Biochemist: The target is Homeodomain-only protein: MSTETASGPTEDQVEILEYNFNKVNKHPDPTTLCLIAAEAGLSEEETQKWFKQRLAQWRRSEGLPSECRSVTD

The starting antibody Fv, with each chain numbered sequentially, is: VH: EVQLVESGGGLVQPGRSLTLSCGASGFTDNSGRMHWVRQAPGKGLEWVSGIGRSGNGVGYADSVKGRFIISRDNAKNSLYLHMRSLTAEDTALYYCAKGDKKIGMLLFRLDYWGQGTLVTVSS VL: QSVLTQPPSVSAAPGQKVAISCSGSTSNIGLFDVSWYQQFPGTAPKLLLYDDDKRPSGIPDRFSGSKSGTSATLGITGLQTGDEAVYFCSTKVLFAVALLFGGGTKLTVL

Predicted structure:
Amino acid sequence: MSTETASGPTEDQVEILEYNFNKVNKHPDPTTLCLIAAEAGLSEEETQKWFKQRLAQWRRSEGLPSECRSVTD
Amino acid sequence: EVQLVESGGGLVQPGRSLTLSCGASGFTDNSGRMHWVRQAPGKGLEWVSGIGRSGNGVGYADSVKGRFIISRDNAKNSLYLHMRSLTAEDTALYYCAKGDKKIGMLLFRLDYWGQGTLVTVSS
Amino acid sequence: QSVLTQPPSVSAAPGQKVAISCSGSTSNIGLFDVSWYQQFPGTAPKLLLYDDDKRPSGIPDRFSGSKSGTSATLGITGLQTGDEAVYFCSTKVLFAVALLFGGGTKLTVL
Repeated sequence: MSTETASGPTEDQVEILEYNFNKVNKHPDPTTLCLIAAEAGLSEEETQKWFKQRLAQWRRSEGLPSECRSVTD
Repeated sequence: EVQLVESGGGLVQPGRSLTLSCGASGFTDNSGRMHWVRQAPGKGLEWVSGIGRSGNGVGYADSVKGRFIISRDNAKNSLYLHMRSLTAEDTALYYCAKGDKKIGMLLFRLDYWGQGTLVTVSS
Repeated sequence: QSVLTQPPSVSAAPGQKVAISCSGSTSNIGLFDVSWYQQFPGTAPKLLLYDDDKRPSGIPDRFSGSKSGTSATLGITGLQTGDEAVYFCSTKVLFAVALLFGGGTKLTVL
């Protein structure tokens, strides 16, 4: 039986995050991020991490260039 | 074959509590959000509450916040609505409704509906 | 206050067409997909359209949907007496795990 044994958003929370990513904002500012985090029942930190990873995934799936910034990955 | 069957409705006095149940059958898994939607006699539809597959992602209409608690038991394929502090304004036919898939883009689509269970709140 | 506004009733003759409007705001219809539900007297609602304009299996193509800005429209062509029902629009609310329904539009075919 599969259970939620790792940290990170649950399947239900991911559904909420996905809806916001696709319909509201792919790169939310801090105020919007706070509202999305509250809706999903997650910390702002967890929510920001998820959006960063999801945006990178979306850019790859769209064939957009990986943005090589000289400082960070 | 897919079915949603509500039960637990009845006549109750104001201020009392009642628990509604909804049994789901014929679904291949427990995916999709489940919801309660009510309809007062001769009135339109009012969304009451919804809950995600894992028991998270819970929402309530303002009119029931703090009084109603939604829950689900995936082992029993059941959805519940625990209602307390009932008033005449809670009188309605209560429908159980469910989304078809676990796809996030379809979060608030209600693909399946039961036939409803009537709650009457009256002295 | 989150409200989806529909006309209370519309009517037309068999074979004609009607449009049923659903007016919302930038915090609901302006951002999120609209679903439509059909309810015959004494029965549960049934999903009629989803994702603004998509039909579930079994819904004929004379039912159509569209959305522009903060308004959505259900179009029905080739009206039949069996289309007499109440039609509800529905969508999500921004920043809340909450769903809205419009007040419903009663369609009369005569």

Structural biologist: Every structure and effect on binding here is computed, not measured.

Biochemist: Heavy-chain S54, in CDR-H2, makes a backbone hydrogen bond to target D12. True or false: the S54D variant is predicted to bind less tightly than the start.

Structural biologist: False; predicted binding is tighter, making this the current lead. The aspartate keeps that bond, packs against D12, and adds hydrogen bonds to target T10 and the D12 backbone. These apparently outweigh having two negative charges close together.

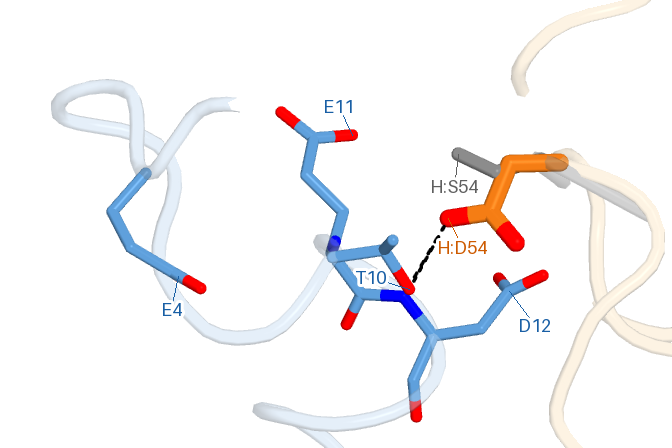
Heavy-chain S54D, with the old side chain gray, the new one orange, and target E4, T10, E11 and D12 blue. Dashes in these pictures mark polar contacts in a single prediction; the text counts only contacts that most of the models share.

Biochemist: Light-chain V97, in CDR-L3, rests against target E39. Does V97R reduce predicted affinity?

Structural biologist: Yes, it seems to fall sharply, so valine stays. Arginine might look suited to an acidic neighbour, but the variant has no reliable pose to explain the loss.

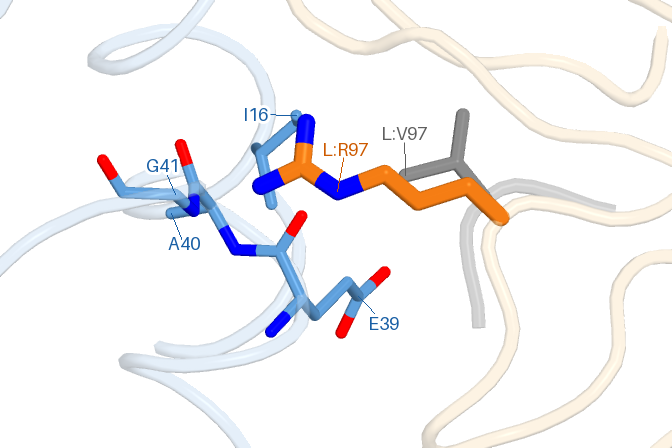
Light-chain V97R, overlaid on the earlier pose, with target I16, E39, A40 and G41.

Biochemist: Heavy-chain G57, in CDR-H2, grazes target D12 and I16, while heavy-chain F108, in CDR-H3, packs against target Y19. Do G57D and F108L together improve complementarity?

Structural biologist: No, modelled binding is far worse, and both are dropped. The pose is uncertain, and neither edit can be blamed individually.

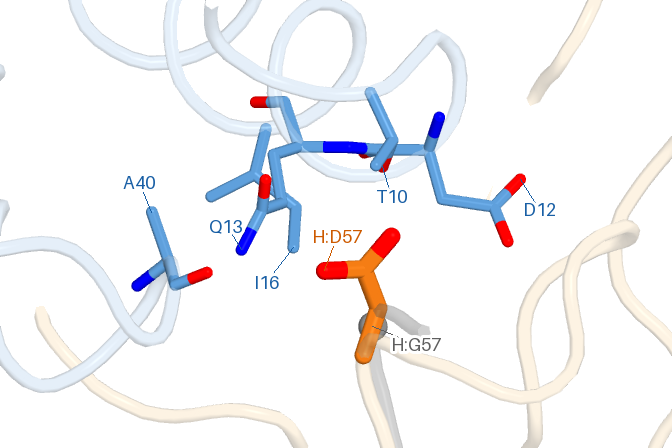
Heavy-chain G57D, overlaid on the earlier pose, with target T10, D12, Q13, I16 and A40.

Biochemist: Light-chain F32, in CDR-L1, lies against target Y19, K23 and V24. True or false: F32Y is predicted to bind less tightly than the current lead.

Structural biologist: True, predicted binding is much weaker. Tyrosine keeps Y19 and K23 but loses V24. Its hydroxyl may be poorly accommodated, though that one lost contact hardly explains the drop.

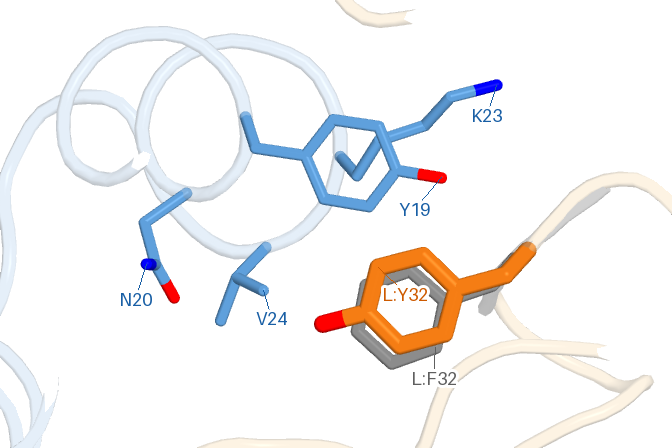
Light-chain F32Y with target Y19, N20, K23 and V24.

Biochemist: Take that same phenylalanine and the light-chain valine against target E39. Does combining F32L with V97R reduce predicted affinity?

Structural biologist: No, it seems to increase, and both join the current lead. Leucine packs only against target Y19. Arginine lies along target I16 and hydrogen-bonds to the backbone of target E39 and A40. Light-chain D33 gains packing with target K23, and light-chain A96 a backbone bond to E39, while heavy-chain D54 loses its bond to the target D12 backbone. Since V97R alone fares badly, the smaller leucine may let the interface settle in a way that accommodates arginine.

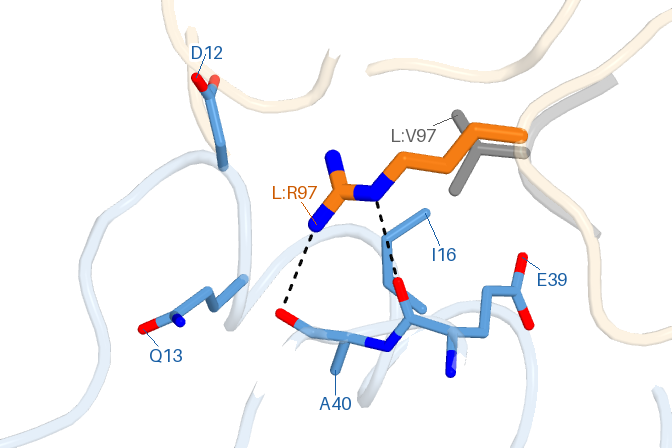
Light-chain V97R with target D12, Q13, I16, E39 and A40.

Biochemist: Heavy-chain M105, in CDR-H3, just brushes target E15. Does M105Q improve the fit?

Structural biologist: No, computed binding is essentially unchanged, so methionine stays. Glutamine finds no lasting contact, suggesting this side chain contributes little.

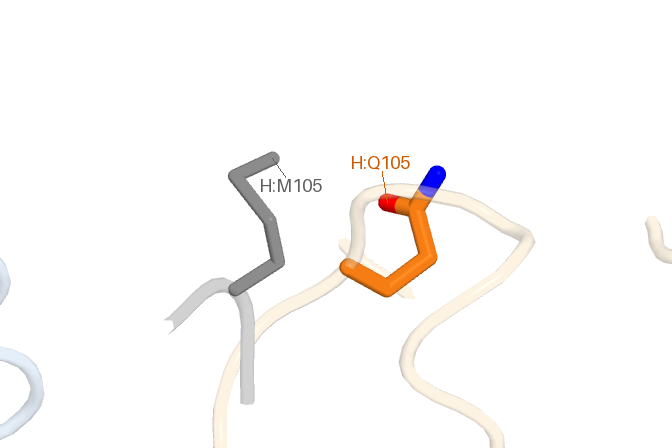
Heavy-chain M105Q, with the old binder overlaid on the new pose and no target residue close enough to draw.

Biochemist: Neighbouring heavy-chain L106 also grazes target E15. True or false: L106Y weakens predicted binding.

Structural biologist: False; it is roughly equal, and leucine stays. Tyrosine hydrogen-bonds to E15, but that may only repay the cost of displacing water.

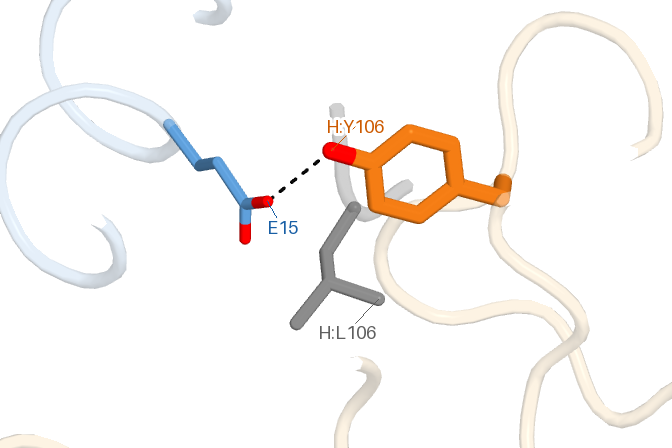
Heavy-chain L106Y with target E15, the old binder overlaid on the new pose.

Biochemist: Heavy-chain G57 now only skims target D12. Does G57L reduce predicted affinity?

Structural biologist: No, it seems to rise, and the edit enters the current lead. Leucine packs against target D12 and Q13, probably filling space that glycine leaves empty. That appears to outweigh two lost hydrogen bonds, from light-chain A96 to target E39 and from light-chain R97 to target A40.

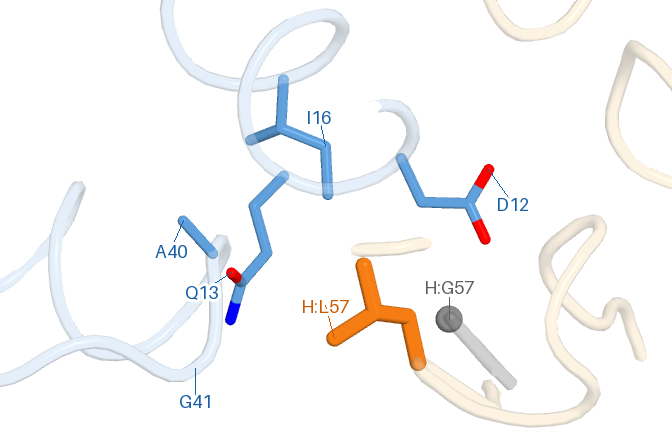
Heavy-chain G57L with target D12, Q13, I16, A40 and G41.

Biochemist: Heavy-chain L106 now has no stable contact, and light-chain L94, in CDR-L3, sits against target V24. Do L106E and L94I improve complementarity?

Structural biologist: No, predicted binding holds level, and neither is kept. Glutamate finds no partner, while isoleucine preserves the V24 contact, apparently an even hydrophobic trade.

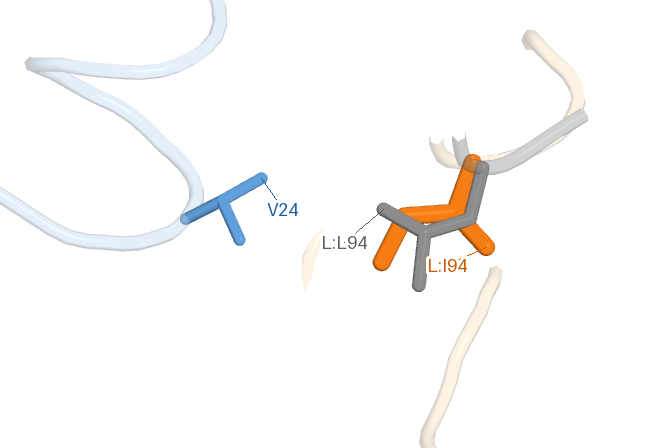
Light-chain L94I with target V24.

Biochemist: True or false: light-chain L94D, at that same contact with target V24, is predicted to bind less tightly than the current lead.

Structural biologist: True, modelled binding weakens. Aspartate scarcely reaches V24, and a short, charged side chain is probably a poor partner for that nonpolar surface.

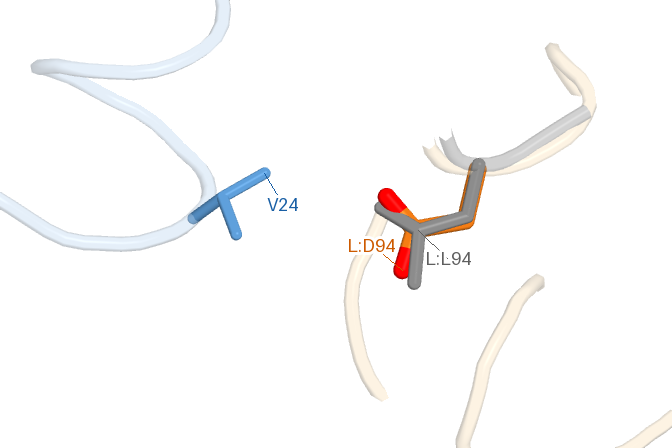
Light-chain L94D with target V24.

Biochemist: Heavy-chain F108 now lacks a steady contact. Light-chain K92, in CDR-L3, packs against target Y19 and forms a salt bridge with target E39. Do F108I and K92Y reduce predicted affinity?

Structural biologist: Yes, it seems to decrease. Both new residues touch Y19, and tyrosine packs against and hydrogen-bonds to E39. Backbone bonds also appear elsewhere, but the salt bridge goes, as does packing of light-chain F95 and R97 against target V24 and I16, respectively. Losing the charge pair may matter, though the two edits are not separated.

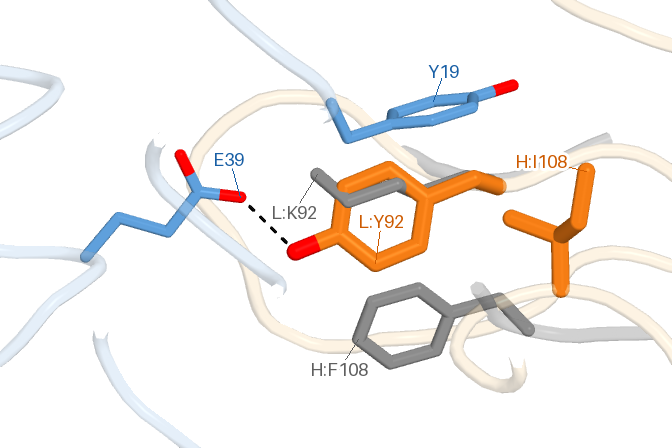
Light-chain K92Y and heavy-chain F108I with target Y19 and E39.

Biochemist: Light-chain A96, in CDR-L3, lightly touches target E39. Does A96Q improve the fit?

Structural biologist: No, expected binding is about the same, so alanine stays. Glutamine also only brushes E39, so its extra length seems to go unused.

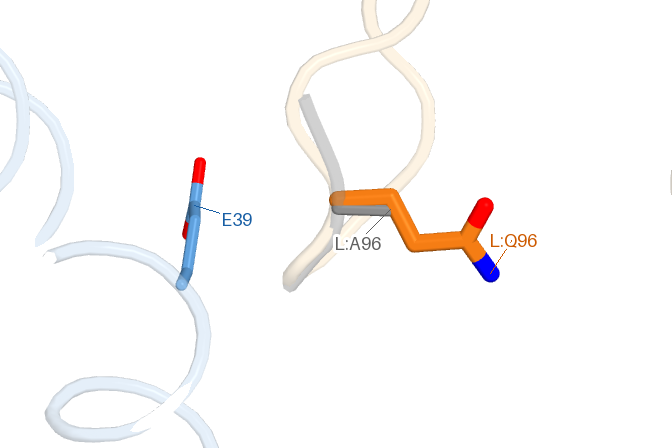
Light-chain A96Q with target E39.

Biochemist: Heavy-chain L106 has no steady partner in the current lead. True or false: L106Y weakens predicted binding in this background.

Structural biologist: False; it is again roughly equal, and the edit is left out. This time tyrosine makes no lasting contact, which suggests a peripheral position.

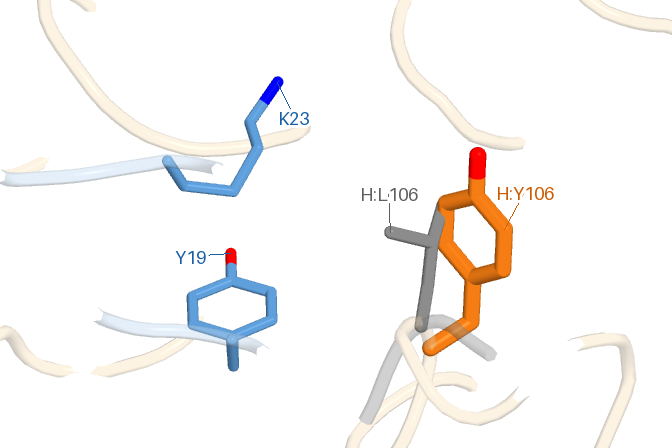
Heavy-chain L106Y with target Y19 and K23.

Biochemist: Consider heavy-chain L106M, at that unengaged position, with light-chain K92T, replacing the lysine against target Y19 and E39. Does the pair reduce predicted affinity?

Structural biologist: Yes, it seems to drop. Methionine stays unengaged, while threonine hardly reaches Y19 and loses the salt bridge. New hydrogen bonds from light-chain D33 to target Y19 and light-chain R97 to the target A38 backbone do not compensate. Given the tolerance at heavy-chain 106, losing lysine is the likelier cause, though it is not isolated.

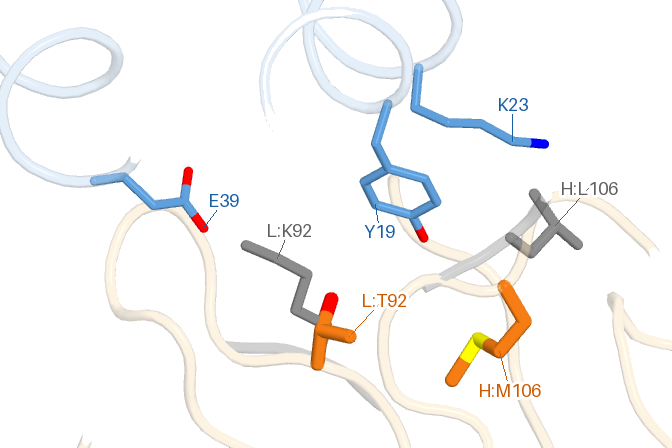
Light-chain K92T and heavy-chain L106M with target Y19, K23 and E39.

Biochemist: Light-chain L32 rests against target Y19. Does the reversion L32F improve complementarity?

Structural biologist: No, computed binding worsens, so leucine stays. Phenylalanine regains target K23 and V24, and light-chain R97 gains contacts too. However, light-chain D33 loses its hydrogen bond to Y19 and its packing against K23, and heavy-chain D54 loses its backbone bond to target D12. The ring may gain its contacts at its neighbour's expense.

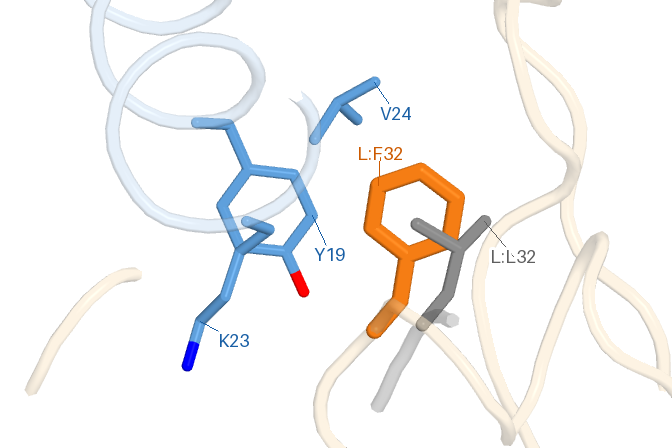
Light-chain L32F with target Y19, K23 and V24.

Biochemist: Light-chain D53, in CDR-L2, has no persistent target contact. True or false: D53N is predicted to bind less tightly than the current lead.

Structural biologist: False; predicted binding is about equal, and aspartate stays. Asparagine is just as unengaged, so this charge seems to matter little.

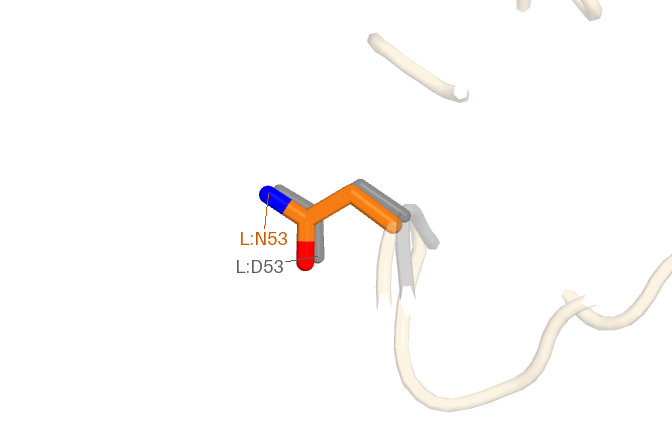
Light-chain D53N, with no target residue close enough to draw.

Biochemist: In CDR-L1, light-chain L31 touches target V24. Light-chain D33 hydrogen-bonds to target Y19 and meets target K23 through packing and a salt bridge. Do L31I and D33N reduce predicted affinity?

Structural biologist: No, it seems steady, and neither is adopted. Isoleucine keeps V24. Asparagine makes a backbone bond to Y19, still packs against K23, and hydrogen-bonds to it, perhaps making up for the salt bridge.

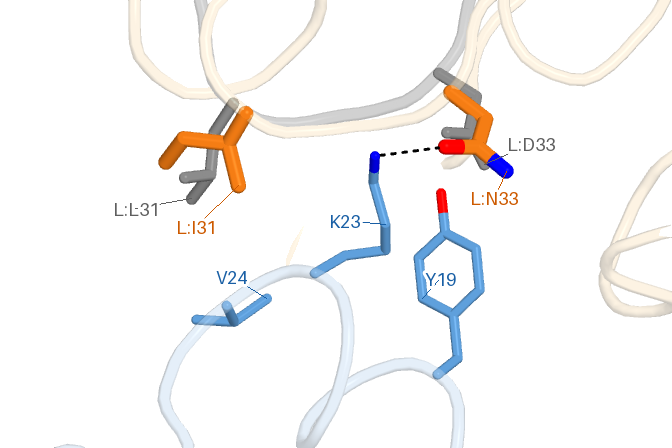
Light-chain D33N and L31I with target Y19, K23 and V24.

Biochemist: Heavy-chain M105 now makes no consistent contact. Does M105Q improve the fit in this background?

Structural biologist: No, modelled binding barely moves, and methionine stays. Glutamine finds no partner, and light-chain D33 loses its hydrogen bond to target Y19 at no apparent cost.

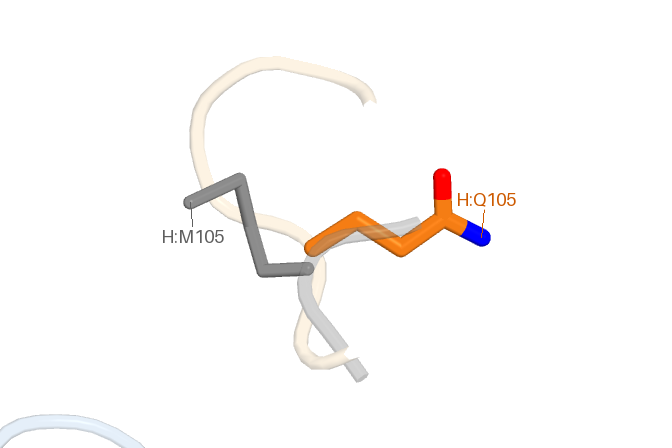
Heavy-chain M105Q, with no target residue near enough to show.

Biochemist: Which design comes out best overall?

Structural biologist: The one with heavy-chain S54D and G57L and light-chain F32L and V97R. It is predicted to bind far better than the start, with a confidently modelled interface. Its sequence is: VH: EVQLVESGGGLVQPGRSLTLSCGASGFTDNSGRMHWVRQAPGKGLEWVSGIGRDGNLVGYADSVKGRFIISRDNAKNSLYLHMRSLTAEDTALYYCAKGDKKIGMLLFRLDYWGQGTLVTVSS VL: QSVLTQPPSVSAAPGQKVAISCSGSTSNIGLLDVSWYQQFPGTAPKLLLYDDDKRPSGIPDRFSGSKSGTSATLGITGLQTGDEAVYFCSTKVLFARALLFGGGTKLTVL

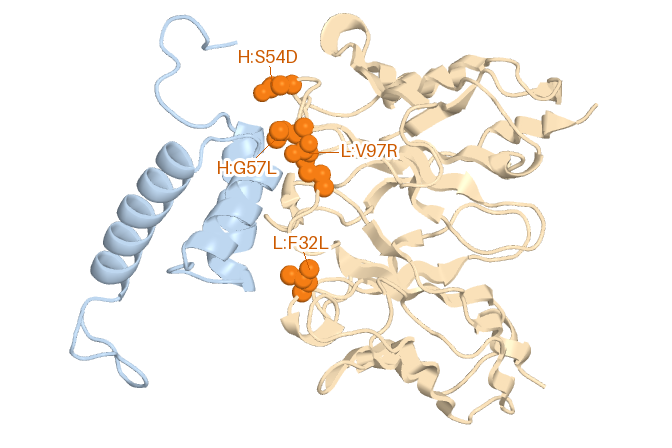
The whole final complex, with the target pale blue, the binder pale orange, and side chains that differ from the start as orange spheres.

Biochemist: What does this target want from a binder?

Structural biologist: Around target D12 and Q13, the predictions favor aspartate at heavy-chain 54 and leucine's nonpolar bulk at heavy-chain 57. Nearby, heavy-chain R53 pairs with target E11, and heavy-chain K101 with target E11 and E15. Heavy-chain L107 covers target E15, I16 and Y19, light-chain F95 covers target V24, T32, L35 and I36, and light-chain D51 pairs with target K23. Those five binder residues are never edited, so their importance is inferred from contacts alone.

Among edited light-chain positions, the predictions favor leucine at 32 against target Y19, together with arginine at 97 reaching target I16 and the E39 backbone. They also favor lysine at 92 for target E39, aliphatic side chains at 31 and 94 for target V24, and aspartate or asparagine at 33 for target K23.

They argue against aromatic rings at light-chain 32, especially tyrosine, or phenylalanine alongside R97. Avoid also aspartate at light-chain 94, the heavy-chain G57D and F108L pair, and probably any loss of light-chain K92. The edits tried at heavy-chain 105 and 106 and light-chain 53 and 96 offer no predicted gain.